# Design review: a minibinder against archaeal Pcc1

The target was the archaeal protein Pcc1, annotated as a transcription factor; the sequence used may represent a single domain.

Target sequence: MAQVTISIEFSTEPDKASSLLNSLKPETDSIKSKRSKASIEKRGGEVSVKLEADDITAARAAANTVIRLLNVSMATMEVLENV

The site was a largely helical surface. A hydrophobic strip ran along target L69, V72, M77, V79, L80 and V83, with R68 near one end. Beside it lay a more polar helix bearing target D15, S19, S23, E27 and S30.

Starting binder, 94 residues: EERIEEISEKLAKVLKEEFKKIIEDDEEEEDEEEKIKELIRLMRVAKRMIDQMLDLALKNGNDNKEVLEIRQGFRKNSGAAELIEYLMKLLANL

Modelled complex:
Amino acid sequence: MAQVTISIEFSTEPDKASSLLNSLKPETDSIKSKRSKASIEKRGGEVSVKLEADDITAARAAANTVIRLLNVSMATMEVLENV
Amino acid sequence: EERIEEISEKLAKVLKEEFKKIIEDDEEEEDEEEKIKELIRLMRVAKRMIDQMLDLALKNGNDNKEVLEIRQGFRKNSGAAELIEYLMKLLANL
């Protein structure tokens, strides 16, 4: 019955997927206290972020937050993956 | 070592670019409290990702000395921990 649903899915190495999940899950969990909710899950190396929101305005705000967090986490991982 | 400084500068640049996006969006609609919350979220995610990747490198048997030096160099060059503490104090006063 949610009005807007957004799914972001991608694959990476299982250890990197775990790192992404551990860094992001506390923040995505904090989103669900408003007109939207977010969750992140992994299955091996497959990472899935799901957003549900009451309307398009709430969905856009939640998506912007999640995309910014994904961008910073992925860029940070890229810097450190060759360490 | 130059490699450690290069890595630390790249990490600081990642944080600066994302901070700049949030600050520049303020011109139109978001209030100051929401911007501070977003900055704190970015810092927490970046710190967790750094810890996760360096712990993974240690687990894989990589050069422990280099990993520890990268973690220490990031703290010295980025000011990230000091910035997080400042933002947490600012948010607590709201």

The binder met this surface mainly through its first two helices. Each variant was built on the current lead, meaning the best design up to that point, and compared with it. All structures and effects on binding described here were computed by structure prediction, not measured in a laboratory.

## 1. I7G and R41L

Together, I7G and R41L scored far below the starting design. Binder I7, in the first helix, had grazed target V79, L80 and V83, while R41, in the second, had formed a salt bridge with target E27 and a hydrogen bond to S30. The variant could not be placed reliably on the target. Glycine may have weakened its helix, and leucine cannot make arginine's polar bonds, but the two effects were not separated.

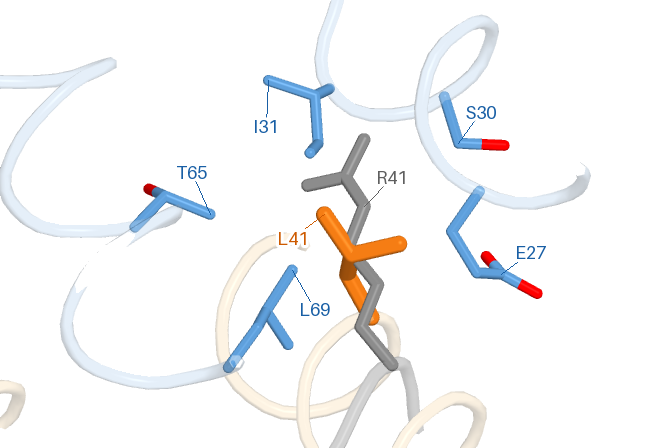
R41L beside target E27, S30 and L69, with the old side chain gray, the new one orange and target residues blue. These views use one predicted model apiece and draw its polar contacts as dashes; a bond that most other predictions lack is treated as absent in the text.

## 2. L42Y and R44Q

The variant carrying L42Y and R44Q, both in the second helix, was predicted to bind worse. Binder L42 had rested against target R68, L69 and V72, and tyrosine lost V72. Binder R44 had paired with target E27, which the neutral glutamine only brushed. Although binder R48 gained packing against that glutamate, this apparently did not offset the lost salt bridge, the altered hydrophobic fit, or both.

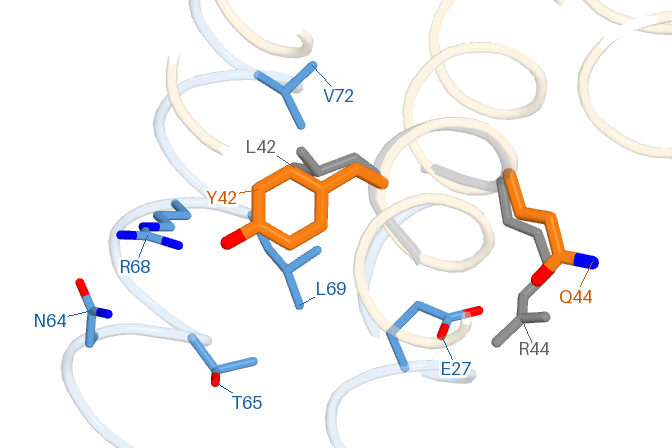
L42Y and R44Q with target E27, R68, L69 and V72.

## 3. R48Y and A57F

Combining R48Y with A57F brought a large predicted loss, with no dependable binding arrangement. From the second helix, binder R48 had lain against target S23 and P26, hydrogen-bonded to the S23 backbone and formed a salt bridge with E27. Binder A57 had touched target V83. Tyrosine removed a charge suited to that polar patch, and phenylalanine may have crowded its neighbors; either could have been responsible.

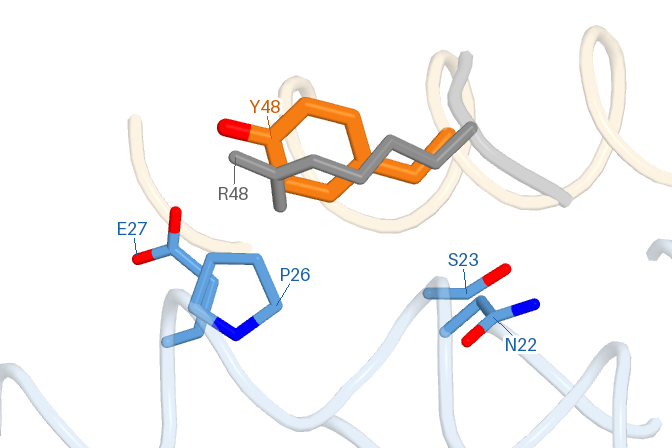
R48Y near target S23, P26 and E27.

## 4. R3L and L42I

R3L with L42I gave a poorer predicted binder. Near the start of the first helix, binder position 3 lost a faint contact with target N82. At binder position 42, isoleucine kept target V72 but no longer reached R68 or L69, perhaps because it branches closer to the backbone than leucine. Binder L11 also lost target L80, and binder I70 lost target V83, suggesting a wider shift in fit.

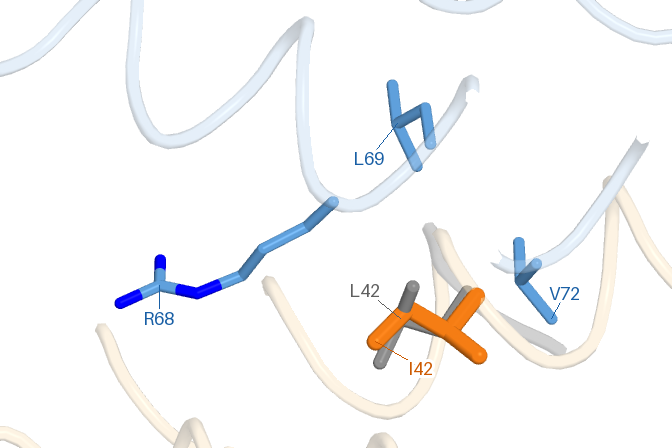
L42I facing target R68, L69 and V72.

## 5. Q52A

Q52A scored about level with the starting design and was not kept. Binder Q52, in the second helix, had contacted target S19 and N22 and hydrogen-bonded to the latter. Alanine retained only S19. The bond therefore seemed to add little, as often happens when water can satisfy the same polar groups.

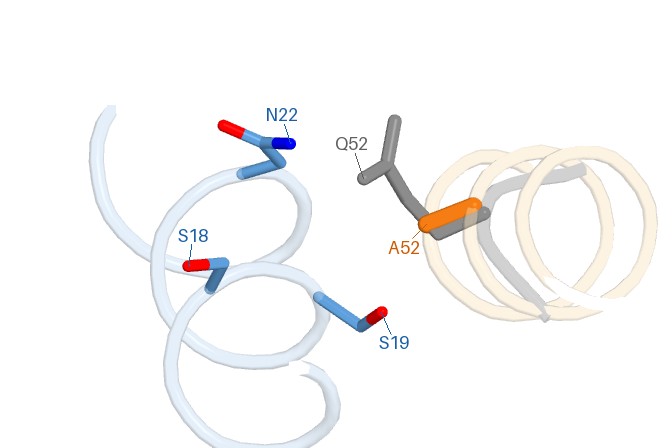
Q52A alongside target S18, S19 and N22.

## 6. I7M

I7M alone was predicted to impair binding severely, and the modelled complex became uncertain. The light contacts of binder I7 with target V79, L80 and V83 did not explain so large an effect. Isoleucine may have supported the binder's own helix packing, which would also fit the earlier variant containing glycine here.

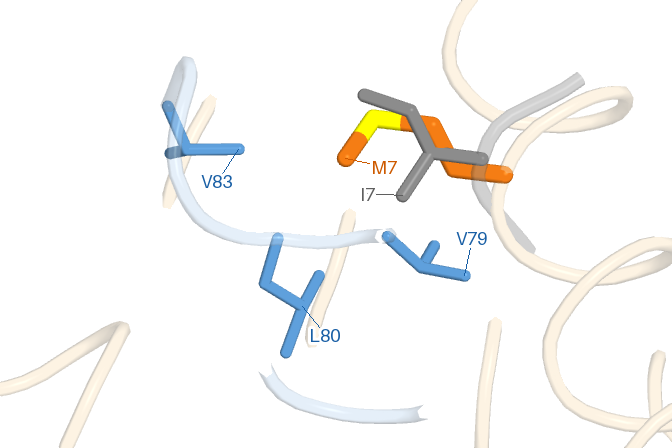
I7M near target V79, L80 and V83.

## 7. L15K and R48K

With L15K and R48K, the design scored far below the current lead and had no well-defined position on the target. Binder L15, in the first helix, had made no consistent target contact, so a charge there may have disturbed the fold. Lysine at binder position 48 preserved the positive charge but lacked arginine's broad guanidinium group, which suits bonding to both target E27 and the S23 backbone. Neither mutation was tested alone.

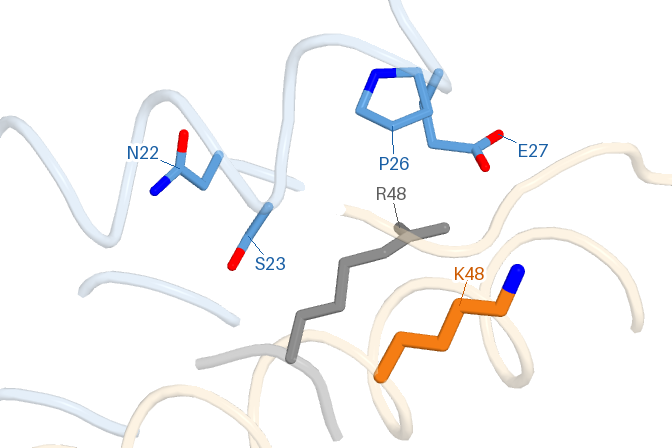
R48K with target S23, P26 and E27.

## 8. L11A

L11A was predicted to bind worse. From the first helix, binder L11 had covered target T76, V79 and L80, whereas alanine only skimmed V79. Binder V45 also lost target V72. New contacts appeared, including a salt bridge from binder E38 to target R68, but apparently could not replace leucine's coverage of the hydrophobic strip.

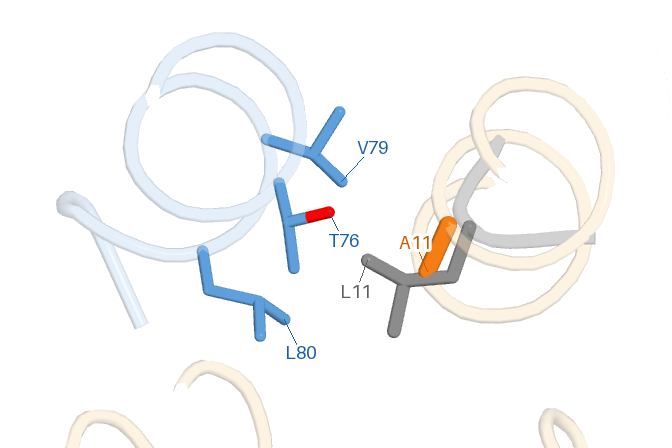
L11A opposite target T76, V79 and L80.

## 9. M53I

M53I produced a predicted loss. Binder M53, in the second helix, had stretched across target M77, L80 and E81, and isoleucine fell short of E81. Binder M49 and Q52 gained hydrogen bonds to the target's polar helix, yet methionine's length and flexibility seemed to matter more.

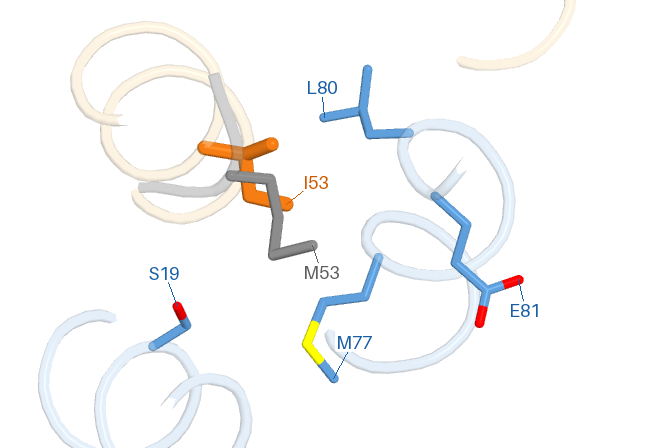
M53I among target M77, L80 and E81.

## 10. A46R

A46R was predicted to improve binding, and this variant replaced the starting design as the current lead. Binder A46, in the second helix, had scarcely reached target V72 and T76; arginine packed against both. It formed no salt bridge with the target, so the benefit plausibly came from its long aliphatic stem filling space over the strip. Elsewhere, the backbone of binder M49 gained a hydrogen bond to target S23, while binder V45 lost target V72.

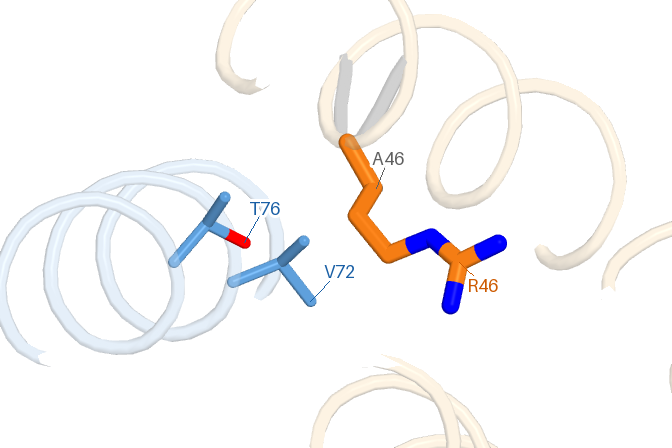
A46R next to target V72 and T76.

## 11. I50V

I50V scored above the current lead and was carried forward with A46R. Binder position 50, in the second helix, rested on target L80 both before and after, so the contacts did not explain the gain. The smaller side chain may have eased packing one turn from binder R46.

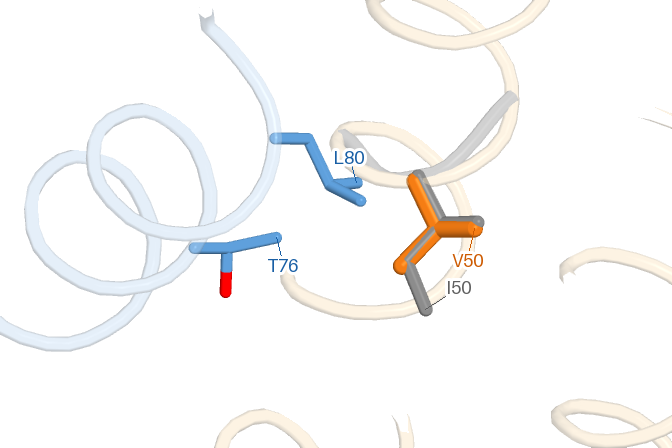
I50V beside target T76 and L80.

## 12. M53E

M53E made a much poorer predicted binder. Glutamate kept target L80 and hydrogen-bonded to S19, but gave up M77 and E81. Other losses included the contact of binder R46 with target V72. A negative charge was probably ill suited to a hydrophobic patch bordered by the target's acidic E81.

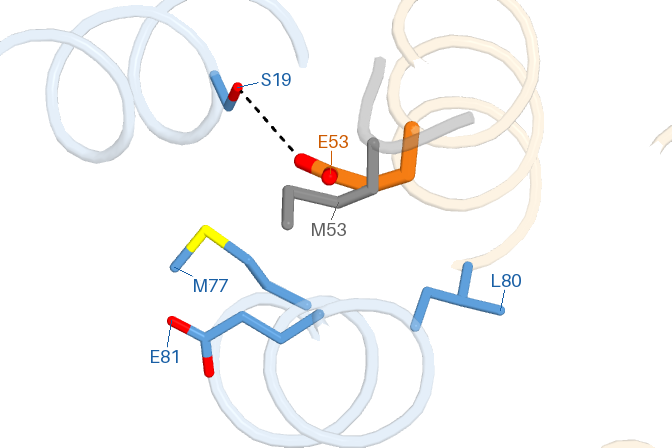
M53E with target S19, M77, L80 and E81.

## 13. R41Y and R48K

The pairing of R41Y and R48K was predicted to bind far worse, leaving no trustworthy complex to inspect. In the current lead, binder R41 had leaned on target E27 and bonded to the S30 backbone, while binder R48 linked target S23 and E27. Both mutations thus altered the same polar patch. This second large loss involving R48K cast suspicion on lysine, although another mutation accompanied it each time.

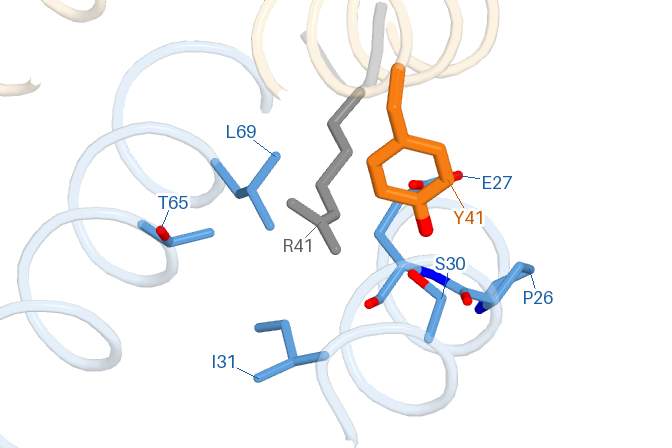
R41Y, laid onto the earlier design's pose, near target E27, S30, I31 and L69.

## 14. I22V and L56K

I22V and L56K together yielded a predicted gain, and both joined the current lead. In the binder's first helix, V22 preserved isoleucine's contact with target R68. In the second, binder L56 had packed against target D15, which lysine only grazed. Lysine might suit that acidic neighborhood better, but no salt bridge appeared. Binder V45 exchanged target L69 for S23, binder Q52 gained a bond to the target S19 backbone, and binder M49 lost its bond to target S23. Neither mutation could be credited individually.

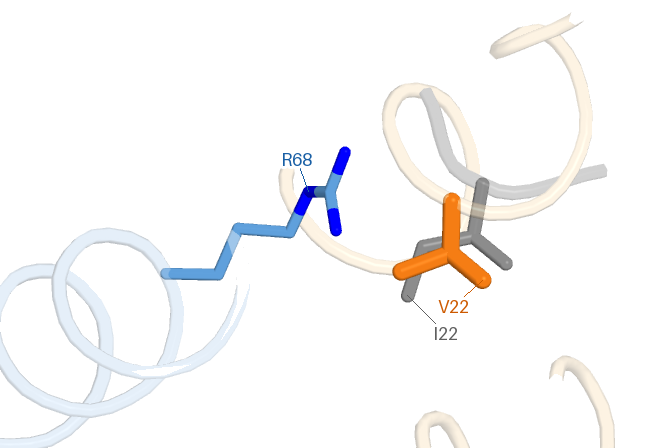
I22V against target R68.

## 15. V14I and R41M

V14I with R41M left predicted binding essentially unchanged, and neither was retained. Binder position 14, in the first helix, still contacted target V72 and A75. Methionine at binder position 41 gave up the hydrogen bonds to target S30, kept E27 and L69, and added I31 and T65. Binder V45 also regained target L69. Extra packing may have balanced the lost polar bonds, suggesting that arginine was not essential here.

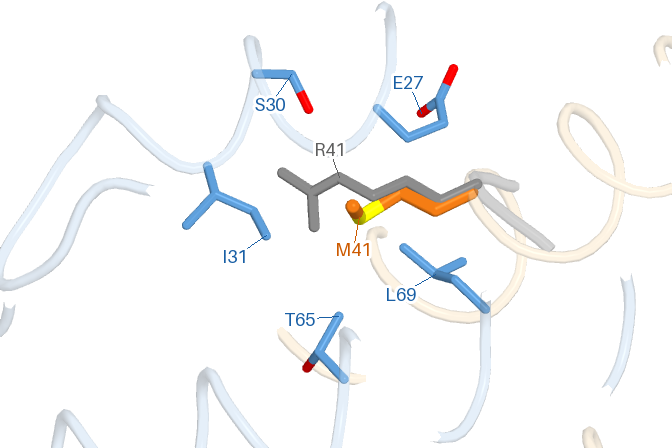
R41M among target E27, S30, I31, T65 and L69.

## 16. M53E

M53E, now made in the lead containing V22 and K56, scored far below it. Glutamate again kept target L80 while trading M77 and E81 for a hydrogen bond to S19. Binder K56 also bonded to that serine. The repeat supported the inference that added polar bonds could not substitute for methionine's packing.

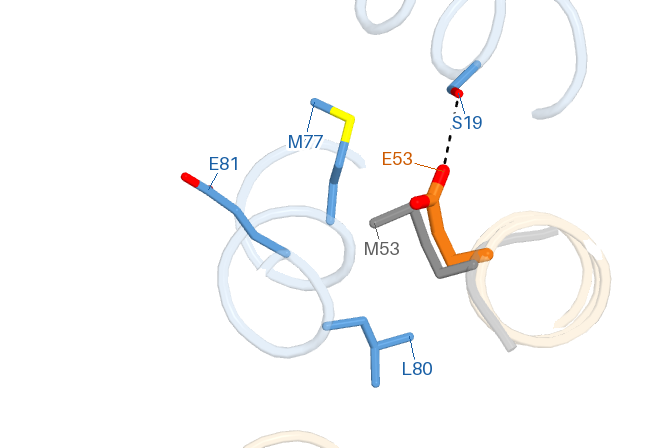
M53E near target S19, M77, L80 and E81.

## 17. E28D and L42I

E28D plus L42I was predicted to impair binding. Binder E28, in the loop after the first helix, had touched target A61 and hydrogen-bonded to N64; the shorter aspartate held no lasting contact. Isoleucine at binder position 42 retained target R68 and V72 but lost L69. Binder V45 picked up that leucine, while binder R41 lost its bonds to target S30. Either mutation could have contributed.

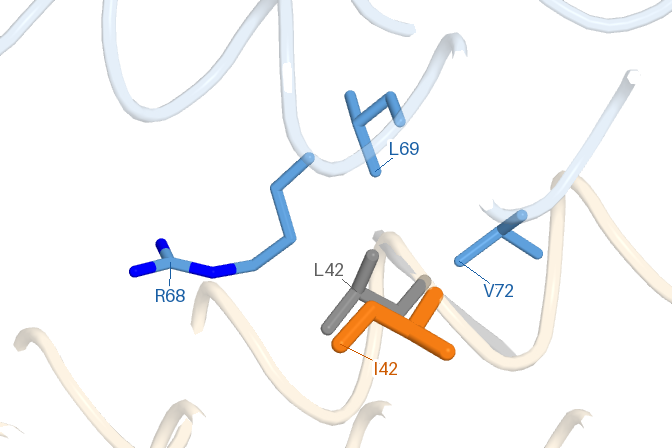
L42I beside target R68, L69 and V72.

## The resulting design and what Pcc1 favors

The best design was variant 14, which carried I22V, A46R, I50V and L56K. It scored far above the starting design, and its interface was predicted with confidence.

Final sequence: EERIEEISEKLAKVLKEEFKKVIEDDEEEEDEEEKIKELIRLMRVRKRMVDQMLDKALKNGNDNKEVLEIRQGFRKNSGAAELIEYLMKLLANL

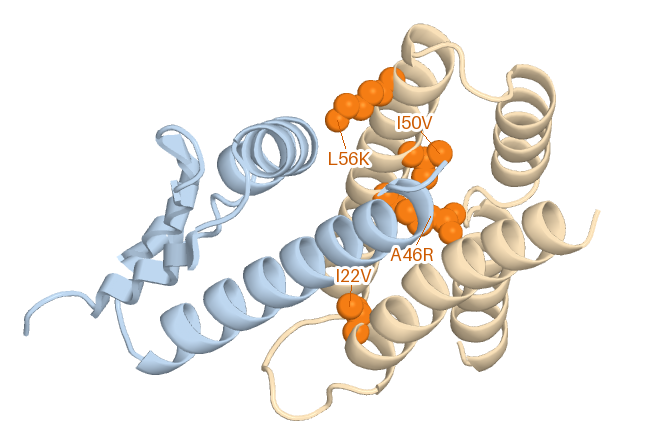
The whole final complex, with the target pale blue, the binder pale orange and side chains that differ from the start as orange spheres.

Along the target's hydrophobic strip, the predictions favored side chains with enough reach to cover it. Single mutations supported binder L11 against target V79 and L80, binder R46 over target V72 and T76, and binder M53 across target M77, L80 and E81. Larger was not always preferred, since valine scored above isoleucine at binder position 50. Leucine appeared best at binder position 42, spanning target R68, L69 and V72, though its replacements were tested only in pairs.

On the polar side, the predictions favored keeping binder R44 and especially R48 against target E27, again on evidence from paired mutations. There was more latitude at binder position 52, which accepted alanine, and at 41, which accepted methionine alongside V14I. Binder V22 and K56 were favored together.

The changes the predictions most clearly discouraged were an acidic residue at binder position 53, shortening L11 to alanine, and replacing I7, whose sparse target contacts understated its apparent importance.